Client: My target is a rhodanese domain-containing protein from the fungal group leotiomyceta, possibly just one domain of it. The site spans helices and loops.

Target: MSNHTIASLERISREDLAKKVRAEDSKLAIIDVRDSDYIGGHILGCQNVPTNTHDYKMPELVRTLKEKETVVFHCALSQQRGPSSALKYLRERERLSEGDDALKQKVFVLDGGFQKWQEKYGMDTKLTEGYVKDLWDDY

Starting minibinder: QPSLAEVTRRLRRLAEEMKAQGGNASRRQLEELERLLVQIFELKAREKGPAAAATFTDQVIRIWVLAPQ

The predicted pose of the binder on its target:
Amino acid sequence: MSNHTIASLERISREDLAKKVRAEDSKLAIIDVRDSDYIGGHILGCQNVPTNTHDYKMPELVRTLKEKETVVFHCALSQQRGPSSALKYLRERERLSEGDDALKQKVFVLDGGFQKWQEKYGMDTKLTEGYVKDLWDDY
Amino acid sequence: QPSLAEVTRRLRRLAEEMKAQGGNASRRQLEELERLLVQIFELKAREKGPAAAATFTDQVIRIWVLAPQ
């Protein structure tokens, strides 16, 4: 039985992730799992892997990300899709692991998802691409 | 006269409530959702014209109404 659960998932703050994006960390991967709602902006450099592809994409994702030291999953709110995606990835990584290198990779869920990210960084073109402010306005 | 931001916030809150119910929206909620979407279209159309309003309203639906949590 895997020791990974939704409750055991680690989260990264938008501030800590922004530091890594600004630093242009080549060992960072950001996986945005939004589907039809992958609009109105996204984090600079993210890879979109919609949840409806996960049943067949997770083995490939684990393999292509093996050199990454930090992998961050998120959706719009990081309440369901983001955490579920991170959990699937961790379980698949464990299933496919043949050595210690997988244990060095840190996997996070971006706390607050793109919704919280855009509140602080939406207008920052070094951190966010394709931002449409009106779609996210909370006031 | 509500602003676009105010109507969009109300729509988001209603859509979140409807999703928490597992898709068991009441007739009243569906009527309110429709009303809010019409308001969003009209406010955006006044600002940027009907083509932009159609695009924006479609994007609002995809982000806040249809997308799962």

Consultant: The site combines hydrophobic I39, L135 and W136 with acidic D37, D134, D137 and D138, plus polar Q80 and basic R81. Every structure and outcome here is computed, not measured. Each round is compared with the template, the best design so far, and substitutions always belong to the binder.

Client: What do F56L and R62Q, in helix 3, do?

Consultant: Computed binding drops sharply. In the template, F56 rests against target D134 and L135, and R62 against target I39. The variant cannot be placed reliably, and the two effects cannot be separated.

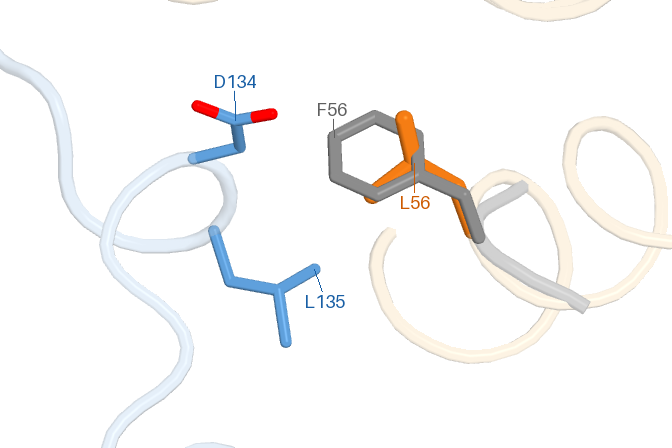
F56L overlaid on the template's pose, with the old side chain gray, the new one orange, and target D134 and L135 blue. Each close-up shows one of several predicted models, with close polar atoms joined by dashes; only those that persist from model to model count as bonds in the text.

Client: And I63W with P68S?

Consultant: They are predicted to be very harmful. Helix 3's I63 nestles among target I39, L135 and W136, while P68, in the tail loop, lies against target R81. No dependable pose emerges; tryptophan may be too bulky, or serine too flexible.

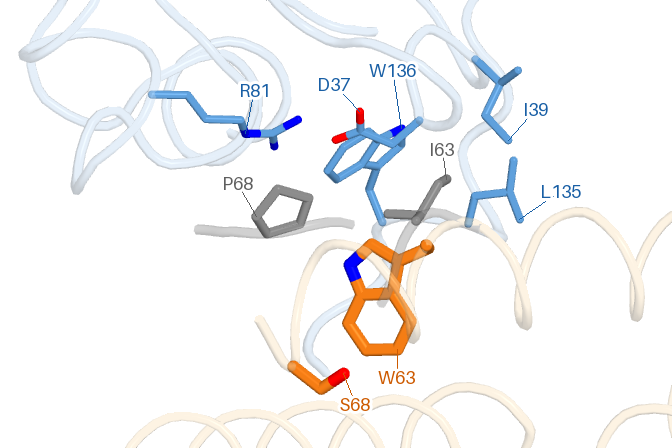
I63W and P68S on the template's pose, near target I39, R81, L135 and W136.

Client: What about R62A alone?

Consultant: It is predicted to be harmless, but no improvement, so the template stays. Arginine leans on target I39, whereas alanine only grazes S36, D37 and I39. The long side chain seems dispensable.

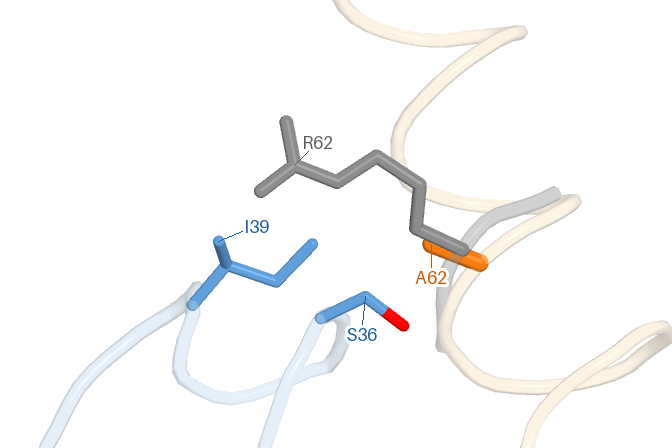
R62A beside target S36 and I39.

Client: How do F56I and P68V fare?

Consultant: Expect a much weaker binder, with no trustworthy pose. Both replacements are hydrophobic, so ring shape may matter, whether phenylalanine's against target L135 or proline's against target R81.

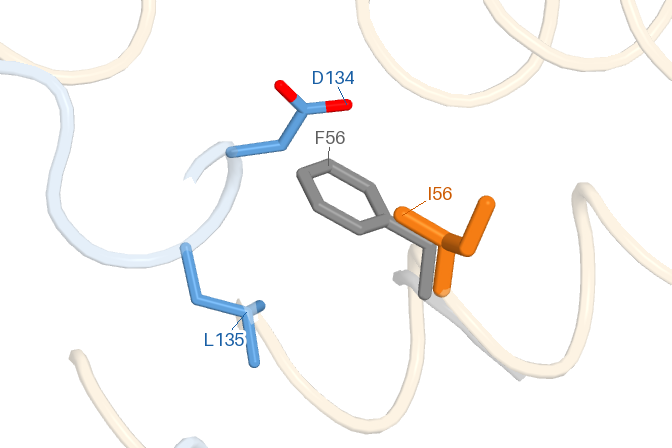
F56I on the template's pose, near target D134 and L135.

Client: Suppose P68V accompanies E6I, R9N and R12Y in helix 1?

Consultant: Computed binding goes far down, leaving the pose uncertain. E6 hardly reaches target Y139, but both arginines meet target D138, R12 through a salt bridge. Losing positive charge could hurt, as could losing the proline.

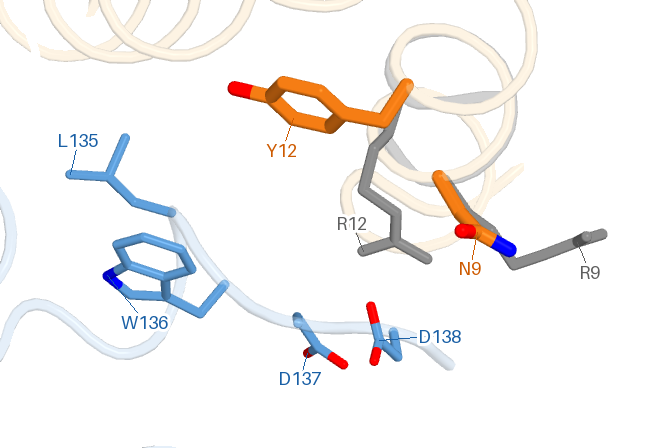
R9N and R12Y on the template's pose, near target D137 and D138.

Client: What does Q69R do at the tail's tip?

Consultant: Computed binding is essentially unchanged, so it is not kept. Glutamine touches target Q80; arginine also hydrogen-bonds to target Q79 and pairs backbones with Q80. Extra contacts need not bring a gain.

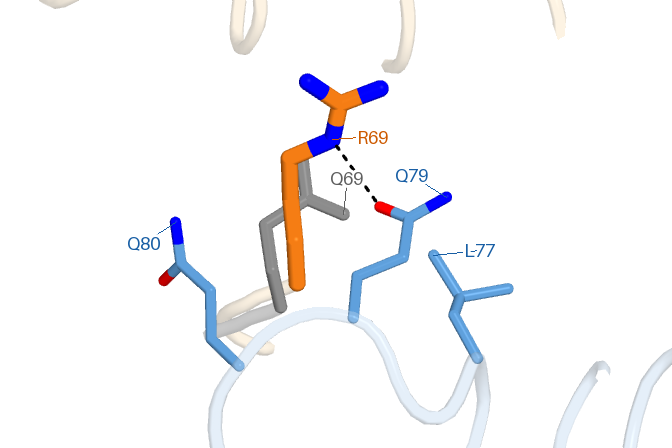
Q69R beside target L77, Q79 and Q80.

Client: And R12H, K44I, E47P and I63S together?

Consultant: The set is predicted to be very harmful, and yields no reliable pose. It removes R12's salt bridge to target D138, K44's to target D134, and I63's hydrophobic side chain. Proline may also disrupt helix 2, outweighing any relief of repulsion between E47 and target D134.

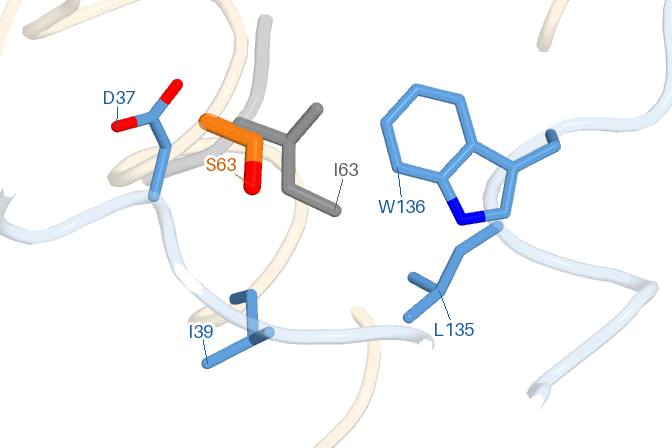
I63S on the template's pose, near target I39, L135 and W136.

Client: What about I63W by itself?

Consultant: Computed binding falls steeply, and this substitution alone leaves the placement uncertain. The space isoleucine fills between target I39, L135 and W136 probably cannot take a large double ring.

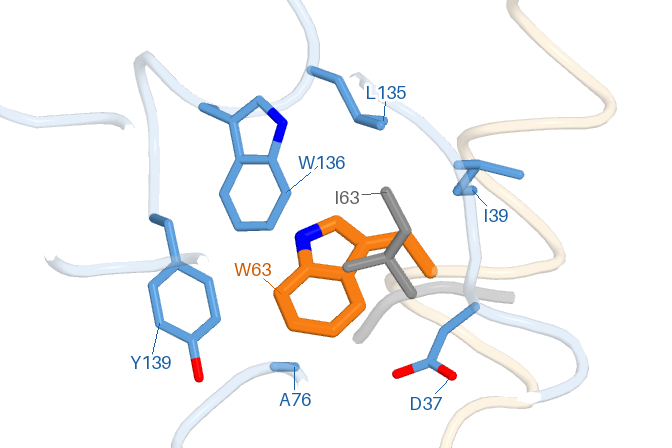
I63W among target I39, L135 and W136.

Client: How about Q59D, in helix 3, with Q69P?

Consultant: This is expected to be a stronger binder, and becomes the template. D59 keeps glutamine's contacts with target I39 and L135. P69 now lies against target Q79 as well as Q80, and its backbone hydrogen-bonds to those of Q80 and R81. Proline may steady the tail, though neither substitution is isolated.

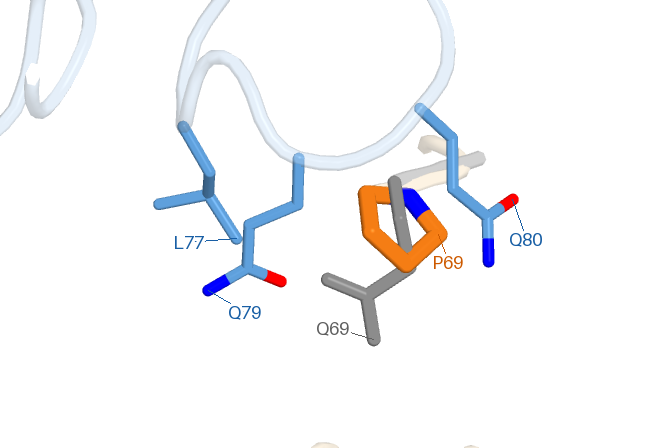
Q69P beside target L77, Q79 and Q80.

Client: Then D59A and I63P?

Consultant: They are predicted to be very harmful, with no credible pose. Both original residues touch target I39 and L135. Proline lacks the backbone hydrogen a helix needs and may distort helix 3, although alanine could contribute.

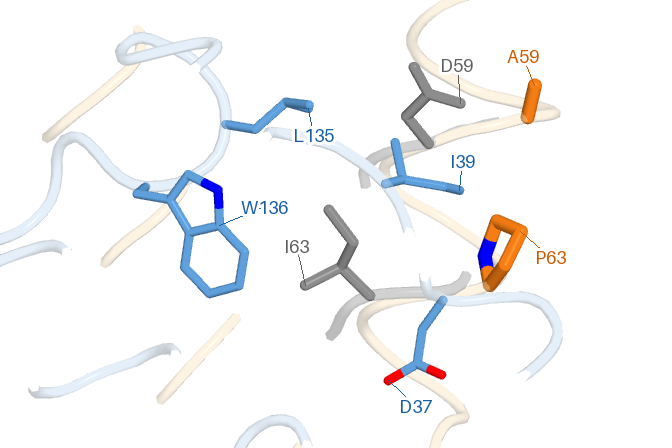
I63P and D59A on the template's pose, near target I39, L135 and W136.

Client: What happens with R12F and V60L?

Consultant: Computed binding goes down heavily. R12's salt bridge to target D138 is forfeited, and V60, which only brushes target L135 from helix 3, is enlarged. Without a reliable pose, the new side chains' contacts are unknown.

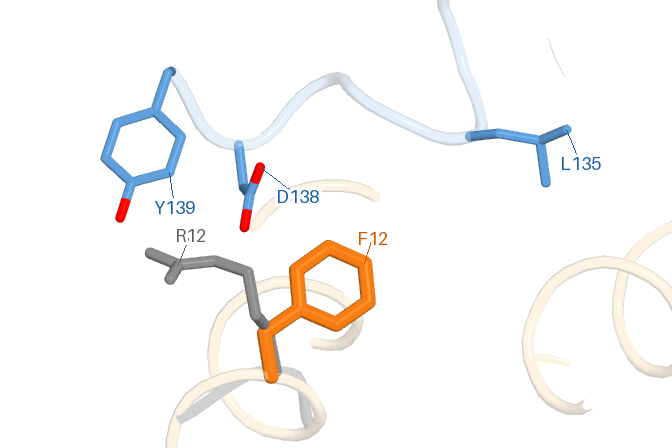
R12F on the template's pose, near target L135, D138 and Y139.

Client: And T8V with R13Q, in helix 1?

Consultant: The pair is predicted to be neutral, and the template stands. Neither original residue holds a target contact. V8 reaches target D137 and binder R12 picks up target Q115, to no evident benefit, while Q13 remains unengaged.

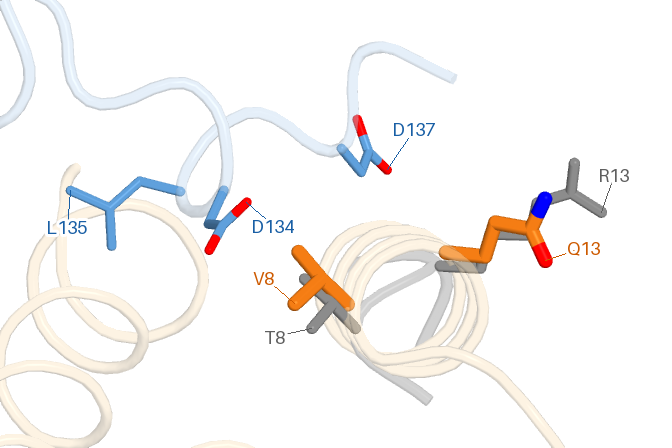
T8V and R13Q with target D134, L135 and D137.

Client: What of K44S, E47D, I63L and A67R?

Consultant: That is expected to be a far weaker binder. Positions 44 and 47 disengage from target D134, though binder K48 takes over the salt bridge. L63 keeps isoleucine's partners. In the tail, R67 adds target L77 to alanine's contact with D37, but P69 loses its packing against target Q79 and its backbone bond with Q80. A disturbed tail is one possible cause.

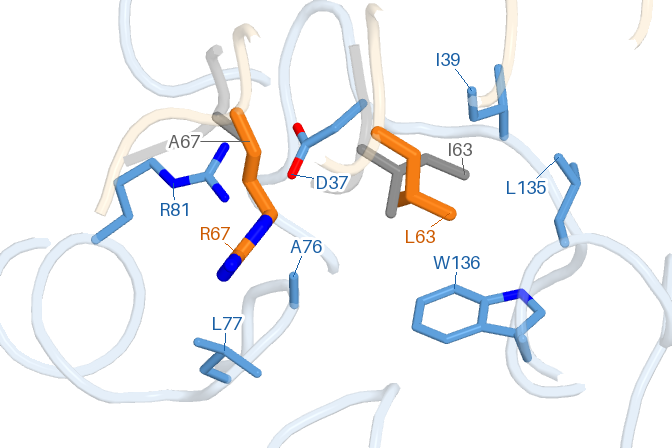
I63L and A67R near target D37, I39, L77, L135 and W136.

Client: And A5S, R9K, K44A and A67G?

Consultant: Computed binding declines greatly. Position 5 stays marginal, while K9 gains contacts with target D137 and Y139. Binder K48 again replaces K44 at target D134, and glycine loosens the contact with target D37. Both this round and the previous one replace K44 and A67, suggesting that at least one matters.

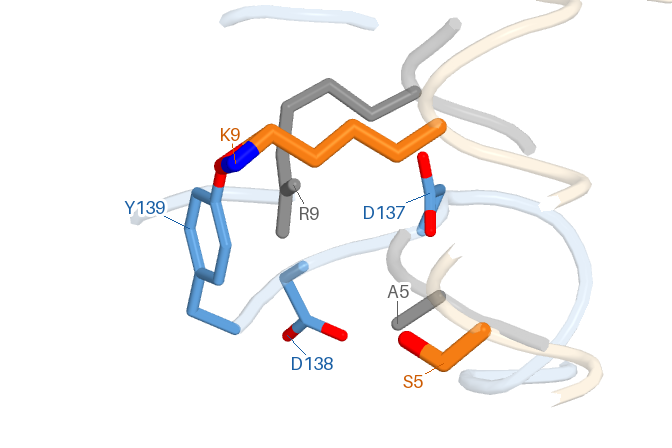
R9K and A5S beside target D137, D138 and Y139.

Client: What if R12F and V60L come with L37A and F41H, in helix 2?

Consultant: Computed binding goes up, and all four enter the template. F12 trades the salt bridge for packing against target D138 and Y139, while binder R9 now bridges to D138. L60 settles against target L135, and binder W64 gains target Y139.

R12F and V60L were very harmful on this same template, so one or both helix 2 substitutions make the difference. Neither position steadily touches the target, so contacts do not explain it; perhaps the binder's helices repack.

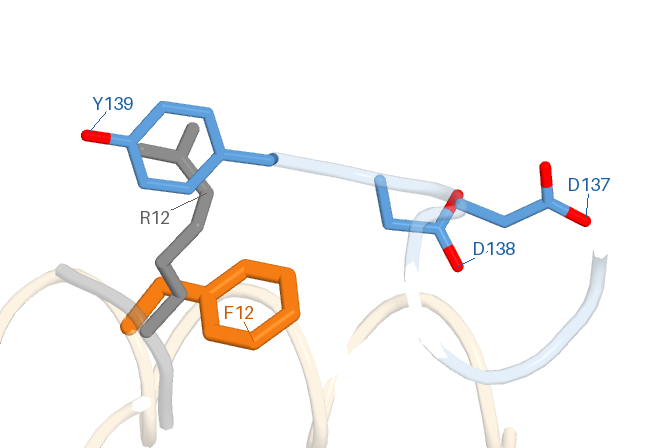
R12F beside target D137, D138 and Y139.

Client: What does D59Q do?

Consultant: Restoring glutamine is predicted to be helpful, and is carried forward. Both residues touch target I39 and L135, but a neutral side chain probably suits this hydrophobic patch and its acidic surroundings better. That hints that Q69P drove the earlier paired gain.

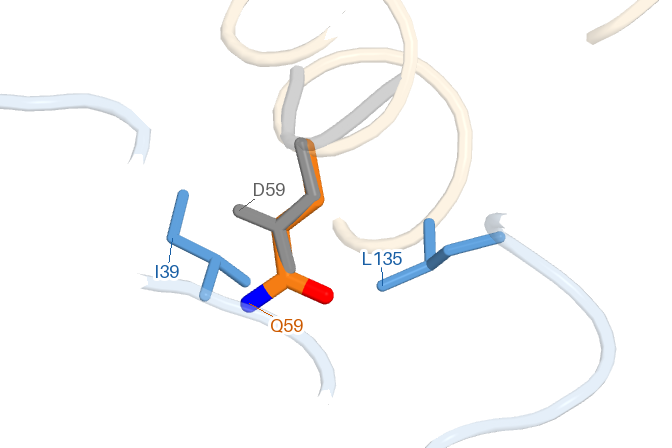
D59Q beside target I39 and L135.

Client: And I63R?

Consultant: A much weaker binder is expected. Arginine forms a salt bridge with target D37 and still touches W136, but gives up I39 and L135 and approaches the target's positive R81. Binder F56, Q59 and R62 lose packing too. The new charge pair apparently cannot repay those costs.

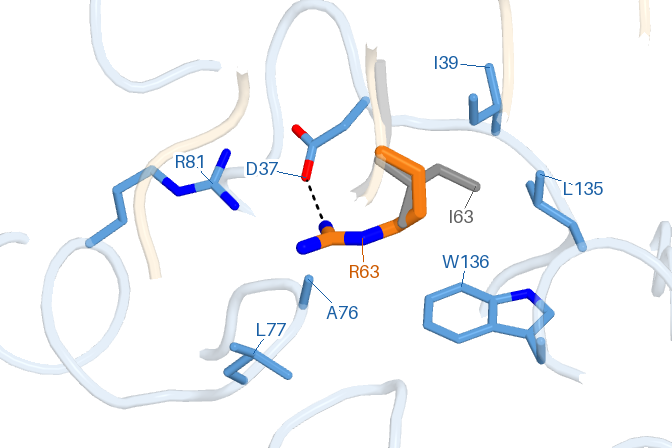
I63R among target D37, I39, R81, L135 and W136.

Client: How about E16Y, Q59W, W64Y and P69S?

Consultant: Together they are predicted to be very harmful, leaving no convincing pose. In the template, E16 hydrogen-bonds to target Y139, and W64 bonds to target L135's backbone while resting against W136 and Y139. Losing these, crowding position 59 or loosening the tail could each be responsible.

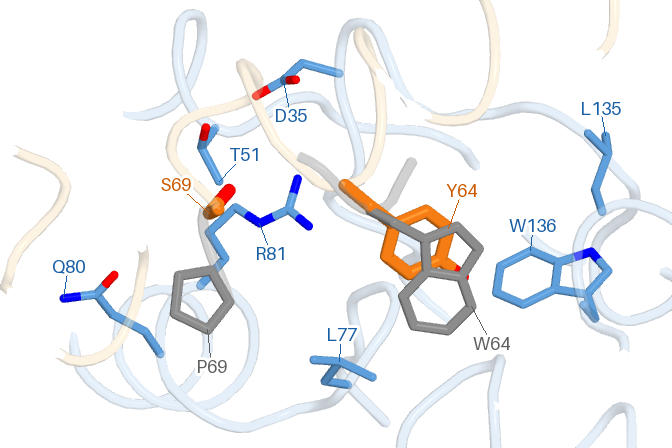
W64Y and P69S on the template's pose, near target Q80, R81, L135 and W136.

Client: Which design comes out best overall?

Consultant: The template after D59Q, carrying R12F, L37A, F41H, V60L and Q69P. It is expected to be a far stronger binder than the start, and its interface is modelled with confidence.

Its sequence: QPSLAEVTRRLFRLAEEMKAQGGNASRRQLEELERLAVQIHELKAREKGPAAAATFTDQLIRIWVLAPP

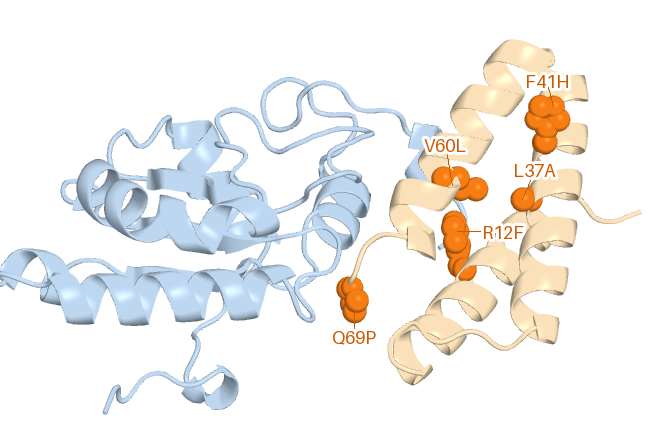
The final complex, with the target pale blue, the binder pale orange, and side chains differing from the start as orange spheres.

Client: So what does this target want from a binder?

Consultant: The predictions favor a largely hydrophobic helix 3 over target I39, L135 and W136, with aromatic F56 and W64, neutral Q59, and aliphatic L60 and I63. Around it, positive R9 and K44 meet target D138 and D134, while F12 and E16 engage target Y139. F12 and L60 are favored only alongside the L37A and F41H pair. The preferred tail has a small A67, then two prolines whose backbones bond to the target around Q80 and R81.

They disfavor tryptophan or arginine at 63 and aspartate at 59. Replacing K44, F56, A67 or P68, or putting proline within a helix, also looks risky, though that evidence comes only from combined substitutions.